# Designing a nanobody against a beta/gamma crystallin

The target is a beta/gamma crystallin from an unclassified Hyphomicrobiales bacterium.

Target sequence, possibly a single domain: MNRYCALALLLFVGSWPAQAGSPADQGFRKLTGPQIRMVLVGKTFTDETHFSNRYKADGTIDGFSMGKKILNTWRIVTDELCITNSFGELCYAVWKKGTDVQLVYKYSDITLYGSIK

Starting nanobody, numbered sequentially like the target: QVQLQESGGGLVQPGGSLRLSCAASGRSFSGYIVGWFRQAPGKGREFVASIGPDGSYTDYTDSVKGRFTISRDNAKNTMYLQMNNLKPEDTATYYCARWPFFFGGYPSEGIAHWGQGTQVTVSS

Computed backbone of the complex, before any changes:
């Protein structure tokens, strides 16, 4: 059974589908704060084309976004991943299915797809 | 689904001022960096200014620093570019763009949502 057949194709169609189900409908599970830390520390979150971010235990991120190195930090607040860059801080719910991860910003329809390596 | 609409362009003499606006329909600017880019005829699109989601951080290309001011009104889901002391080299089509905070910087067109552009012409 091909684990990434339909969902992976939706991610490669271009724009995020307006009618894709919630992360839960797609089989993702929402992580608690401790689970977010366990999953991310020492790992790289990437979509292989636009960003590649390694999360370090000290709260820093070694990252590229759109071909540029950026200065980012991260912390866990309640059950959310908060990321700080030069434009401010935003916090995301983290959803996971196998190595696939979605970051969801609750105040808009922003969803960031990628995987943990 | 999201449409960005620029307004406020026009013809102005050197030394004059214009204020551009960008209004979003459908989805809010919440969680987005918003910015202005411009393209003169026969040239590539270049970054002009950007502003973070809460308005506290701004960035400008060197040639407009001290003359242009970017701002946003999140309650109205609108962004502005106040352009003072305009020069002939500011002549271009100005594009509003938004992209997710996560990416920082100014990502490629594949991640950003773009407006249709508004013409600014600075001429005697």
């Amino acid at each position: 059974m091909n684990r990434y057949c339909a969902l992976a194709l939706l991610l490669f169609v271009g724009s995020w589908p307006a009618q894709a189900g919630s992360p839960a409908d797609q089989g993702f599970r929402k992580l608690t704060g401790p689970q977010i830390r366990m999953v991310l520390v020492g790992k790289t979150f990437t979509d292989e084309t636009h960003f590649s971010n390694r999360y370090k235990a000290d709260g820093t991120i070694d990252g590229f976004s759109m071909g540029k190195k950026i200065l980012n930090t991260w912390r866990i607040v309640t059950d959310e991943l908060c990321i700080t860059n030069s434009f401010g801080e935003l916090c995301y719910a983290v959803w996971k299915k196998g190595t696939d991860v979605q970051l969801v910003y609750k105040y808009s329809d922003i969803t960031l797809y990628g995987s943990i390596k | 689904q999201v449409q960005l609409q620029e307004s406020g362009g026009g013809l102005v003499q050197p030394g004059g001022s214009l204020r551009l606006s960008c209004a979003a329909s459908g989805r809010s600017f919440s969680g987005y960096i918003v910015g202005w880019f411009r393209q003169a005829p026969g040239k590539g699109r270049e970054f002009v200014a950007s502003i973070g989601p809460d308005g506290s951080y701004t960035d400008y290309t060197d040639s407009v620093k001290g003359r242009f001011t970017i701002s946003r009104d999140n309650a109205k889901n609108t962004m502005y570019l106040q352009m003072n002391n305009l020069k002939p080299e500011d002549t271009a089509t100005y594009y509003c763009a938004r992209w997710p905070f996560f990416f920082g910087g100014y990502p490629s067109e594949g991640i950003a949502h773009w407006g249709q552009g508004t013409q600014v012409t600075v001429s005697s």

Every structure and effect described here is computed by a prediction model, not measured.

## 1. F103Y

F103Y, in the nanobody's CDR3, is predicted to boost binding. The phenylalanine lies against target F51 and L112 and makes a backbone hydrogen bond to S65. Tyrosine keeps all of this and also reaches H50 and M66, a broader footprint that probably explains the gain. This variant becomes the reference.

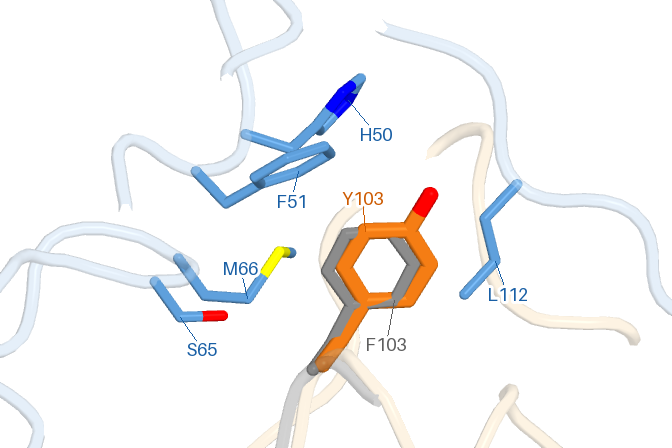
F103Y beside target H50, F51, S65, M66 and L112, with the old side chain gray, the new one orange and the target's residues blue. In every panel, a dashed line is a polar contact in that particular model; the text follows the consensus of the predictions, so the two can differ.

## 2. P53A and Y106L

With P53A in CDR2 and Y106L in CDR3, predicted affinity falls. The proline rests on target F87 and L90, whereas alanine only grazes F87, and binder F101 also loses target I83. Position 106 just brushes target M66 either way. Lost hydrophobic packing is a plausible cause, though the substitutions are not tested separately. Neither is kept.

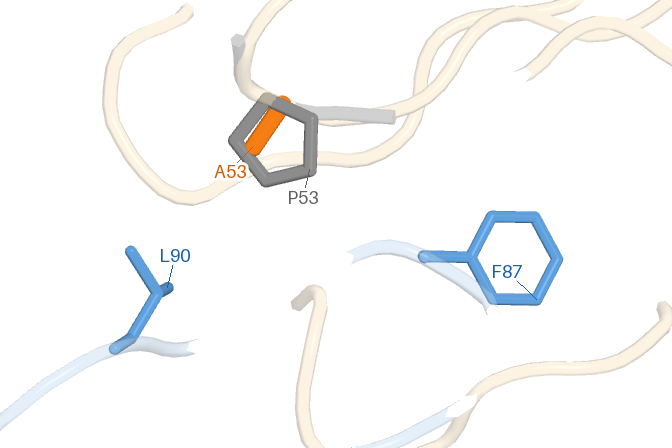
P53A with target F87 and L90.

## 3. G31P

G31P, in CDR1, is expected to reduce affinity sharply. The glycine sits lightly against target L90, Y105 and I110. Proline packs against Y105, and binder Y106 picks up target F87, but two hydrogen bonds disappear: binder S30 to target S108, and binder Y32 to target D109. The loop may need glycine's small size or flexibility, and the reference retains it.

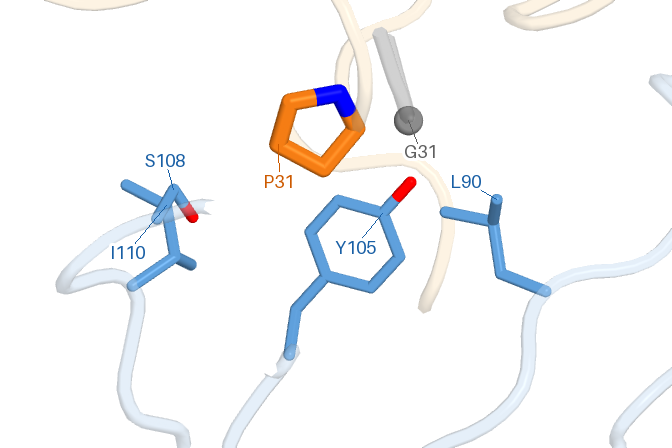
G31P with target L90, Y105, S108 and I110.

## 4. F101W

Predicted affinity drops steeply with F101W in CDR3. The phenylalanine nestles against target I83, L90 and the loop around F87. Tryptophan preserves the backbone hydrogen bond to N85 and reaches Y92, but gives up F87, G88 and E89, while binder F102 loses target L103. The larger ring seems to fit poorly, and a new hydrogen bond from binder S30 to target Y105 does not compensate. F101 stays.

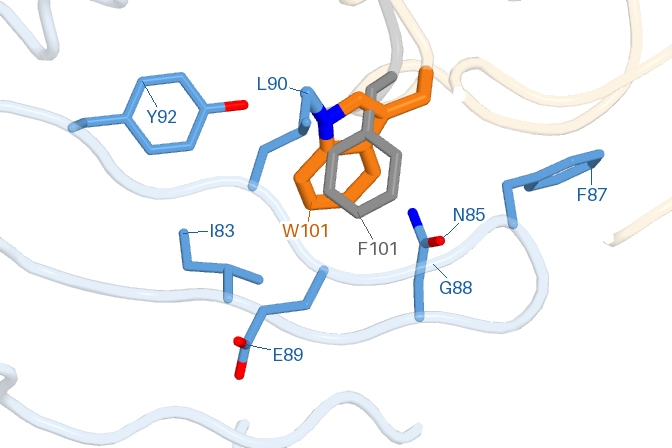
F101W with target I83, N85, F87, G88, E89, L90 and Y92.

## 5. R98H

R98H, at the base of CDR3, leaves predicted affinity about the same. Arginine makes only glancing contact with target D109, and histidine has no steady partner, although binder S30 gains a hydrogen bond to target Y105. The arginine's charge apparently contributes little. The reference is unchanged.

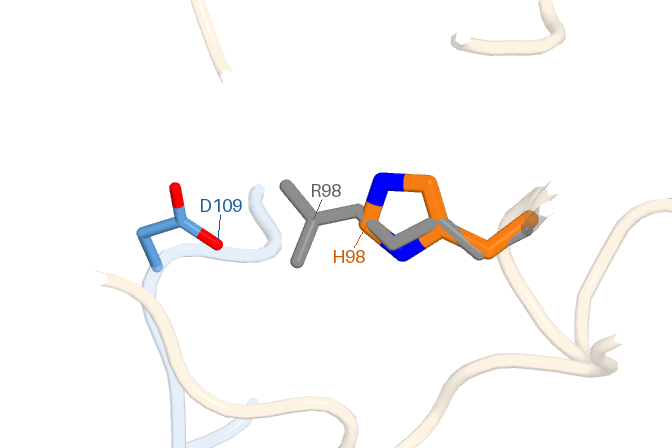
R98H with target D109.

## 6. S30I

The CDR1 substitution S30I is expected to make little difference to binding. Both residues form a backbone hydrogen bond to target S108, and isoleucine adds packing against Y107. This suggests that the backbone matters more here than the side chain. Serine is retained.

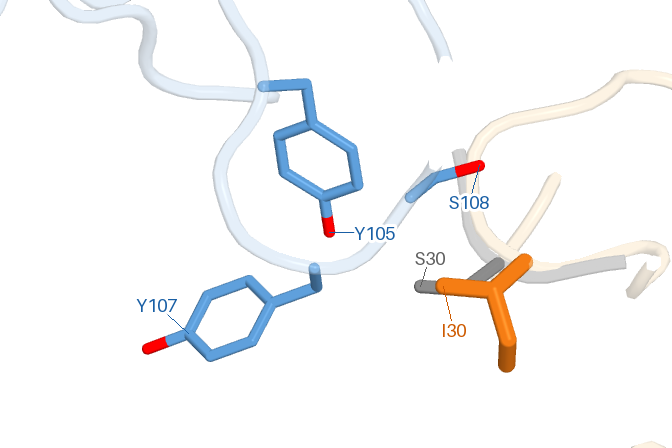
S30I with target Y105, Y107 and S108.

## 7. F101Y and F102L

The variant pairing F101Y with F102L in CDR3 is expected to be a much weaker binder. Y101 forms hydrogen bonds to target I83, N85 and G88, but no longer packs against I83 or E89. F102 covers a hydrophobic patch on the target's strands: F45, F51, I83, L103 and L112. Leucine holds I83 and L112 and finds Y92, but abandons the rest. Either substitution could be responsible, and both are dropped.

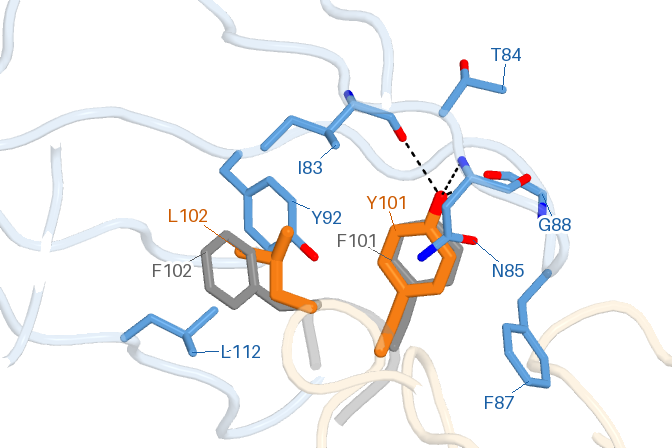
F101Y and F102L with target I83, T84, N85, F87, G88, Y92 and L112.

## 8. G110D

Predicted affinity rises with G110D in CDR3. Glycine has no steady contact with the target, whereas aspartate packs against target H50 and hydrogen-bonds to it. A carboxylate is a natural partner for histidine, and this added contact is the likely benefit. The reference now carries F103Y and G110D.

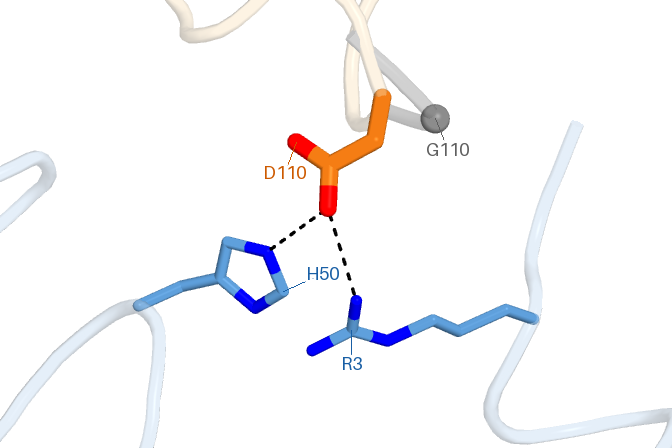
G110D with target R3 and H50.

## 9. G104L

G104L, also in CDR3, is predicted to diminish binding greatly. The glycine skims target N85 and F87. Leucine packs against both, reaches I70 and makes a backbone hydrogen bond to S65, while binder S30 bonds to target Y105. However, binder Y103 loses its own bond to S65, F102 loses target L103, and D110 stops packing against H50. The added bulk appears to unseat the loop, so glycine stays.

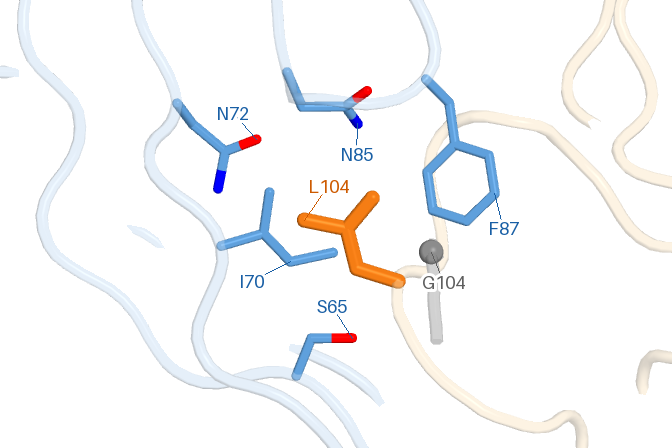
G104L with target S65, I70, N72, N85 and F87, the old binder laid onto the new pose.

## 10. G31N and P107L

Combining G31N in CDR1 with P107L in CDR3 is expected to reduce affinity substantially. Asparagine packs against target Y105 and hydrogen-bonds to S108, and binder P53 gains target L90. But binder S30 loses its backbone bond to S108, as it does with G31P. Meanwhile, L107 lacks the proline's faint contact with target M66. The recurring loss points toward position 31 without clearing P107L. Neither is adopted.

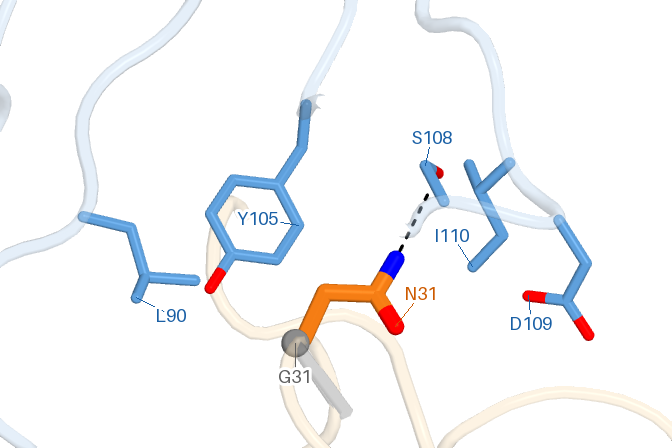
G31N with target L90, Y105, S108, D109 and I110.

## 11. S56R and Y106L

With S56R in CDR2 and Y106L in CDR3, the nanobody is expected to be a stronger binder. Position 56 has no steady target contact before or after. Y106 grazes target M66 and K68, and leucine only M66, so direct contacts do not explain the gain. Elsewhere, binder S50 now packs against target F87 and binder Y57 against G88, hinting that CDR2 settles closer. Neither substitution can be credited alone, and both join the reference.

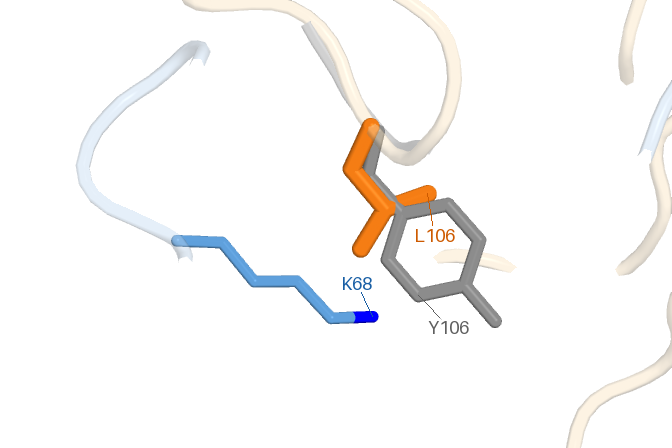
Y106L with target K68.

## 12. I33R

I33R, in CDR1, brings a large fall in predicted affinity. Both side chains pack against target F87, but with arginine, binder S50 loses its contact with that ring. A long, charged residue probably suits this hydrophobic spot less well than compact isoleucine, which is kept.

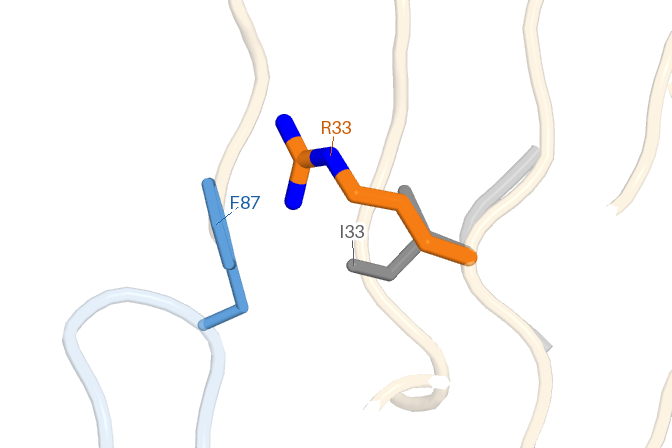
I33R with target F87.

## 13. S30T and F102G

Together, S30T in CDR1 and F102G in CDR3 are predicted to diminish binding severely. Threonine keeps the backbone bond to target S108 and trades serine's hydrogen bond to Y107 for packing on both residues. Glycine vacates the hydrophobic patch under F102, making only faint contact with target Y92 and L112. Since position 30 tolerates isoleucine, the missing ring is the likelier cause, though it is not tested alone. The reference stands.

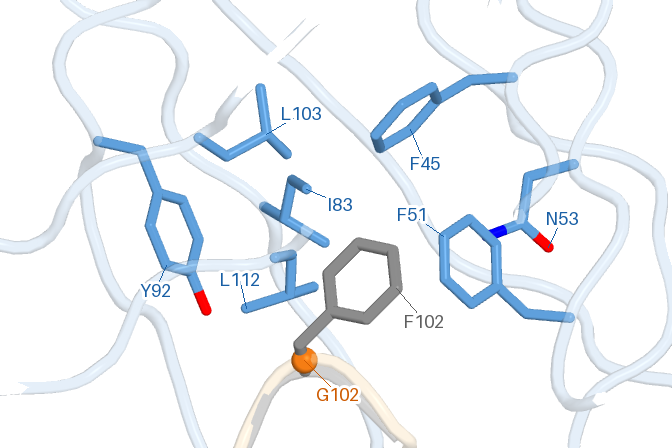
F102G with target F45, F51, N53, I83, Y92, L103 and L112.

## 14. G31I and P107W

Predicted affinity falls steeply when G31I in CDR1 accompanies P107W in CDR3. The original glycine lightly touches target L90, Y105 and I110, and the proline brushes M66. The variant cannot be placed reliably on the target, so its contacts are unknown. The outcome fits a preference for glycine at 31, but tryptophan may contribute. Both substitutions are discarded.

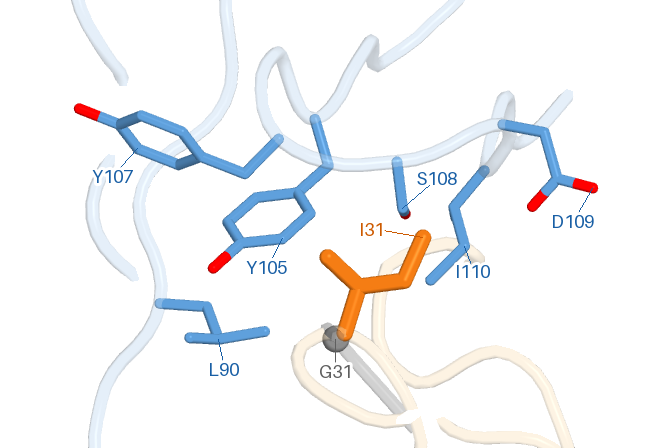
G31I with target L90, Y105, Y107, S108, D109 and I110, the variant laid onto the earlier design's pose.

## 15. R27T

R27T, in CDR1, has essentially no effect on predicted affinity. The arginine forms a salt bridge with target D109 in the starting design but only grazes it in the reference. Threonine hydrogen-bonds to D109 without evident benefit, suggesting that this contact is peripheral. The substitution is not carried forward.

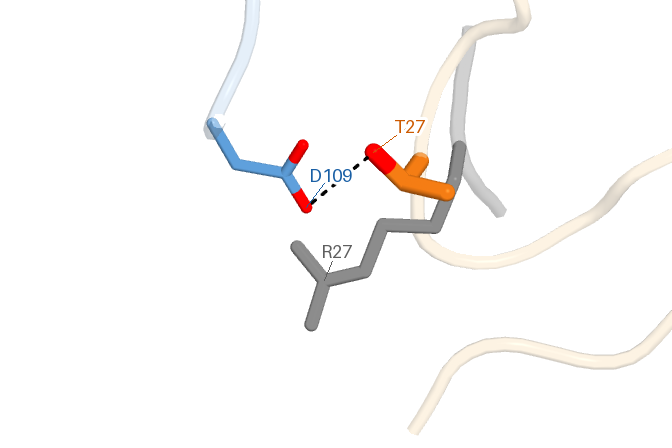
R27T with target D109.

## The resulting design

The best design carries S56R, F103Y, Y106L and G110D. It has a confidently modelled interface and is expected to be a much stronger binder than the starting nanobody.

Final sequence: QVQLQESGGGLVQPGGSLRLSCAASGRSFSGYIVGWFRQAPGKGREFVASIGPDGRYTDYTDSVKGRFTISRDNAKNTMYLQMNNLKPEDTATYYCARWPFFYGGLPSEDIAHWGQGTQVTVSS

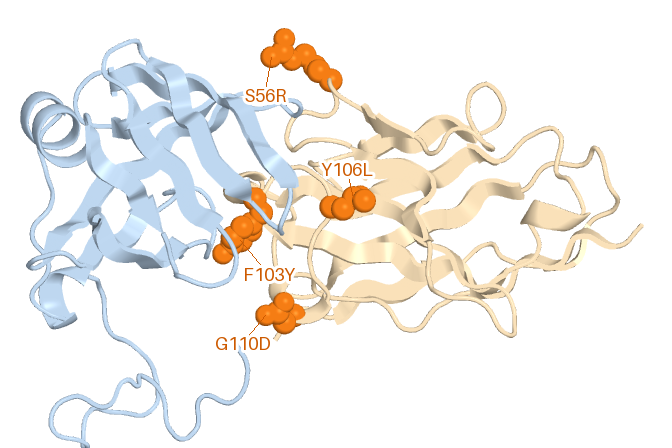
The final complex, with the target pale blue, the binder pale orange and side chains that differ from the start as orange spheres.

## What this target wants

The predictions favor an aromatic core in CDR3: phenylalanine at 101 against the target's N85–L90 stretch, phenylalanine at 102 on the patch around F45, F51 and L112, and tyrosine at 103 reaching H50 and M66. Binder D110 adds a polar partner for H50, with I111 packing alongside.

Target F87 is surrounded by uncharged binder residues, including I33, S50 and Y57, while binder S30 and Y32 hydrogen-bond to the target's Y107–D109 loop. Positions 27, 30 and 98 tolerate the single substitutions tried, and R56 with L106 is favored as a pair.

The predictions argue against replacing the glycines at 31 and 104, enlarging F101 or putting arginine at 33. Shrinking F102 or P53 also looks unfavorable, though both are tested only in combination. Above all, they disfavor new contacts that come at the expense of those already holding the loops in place.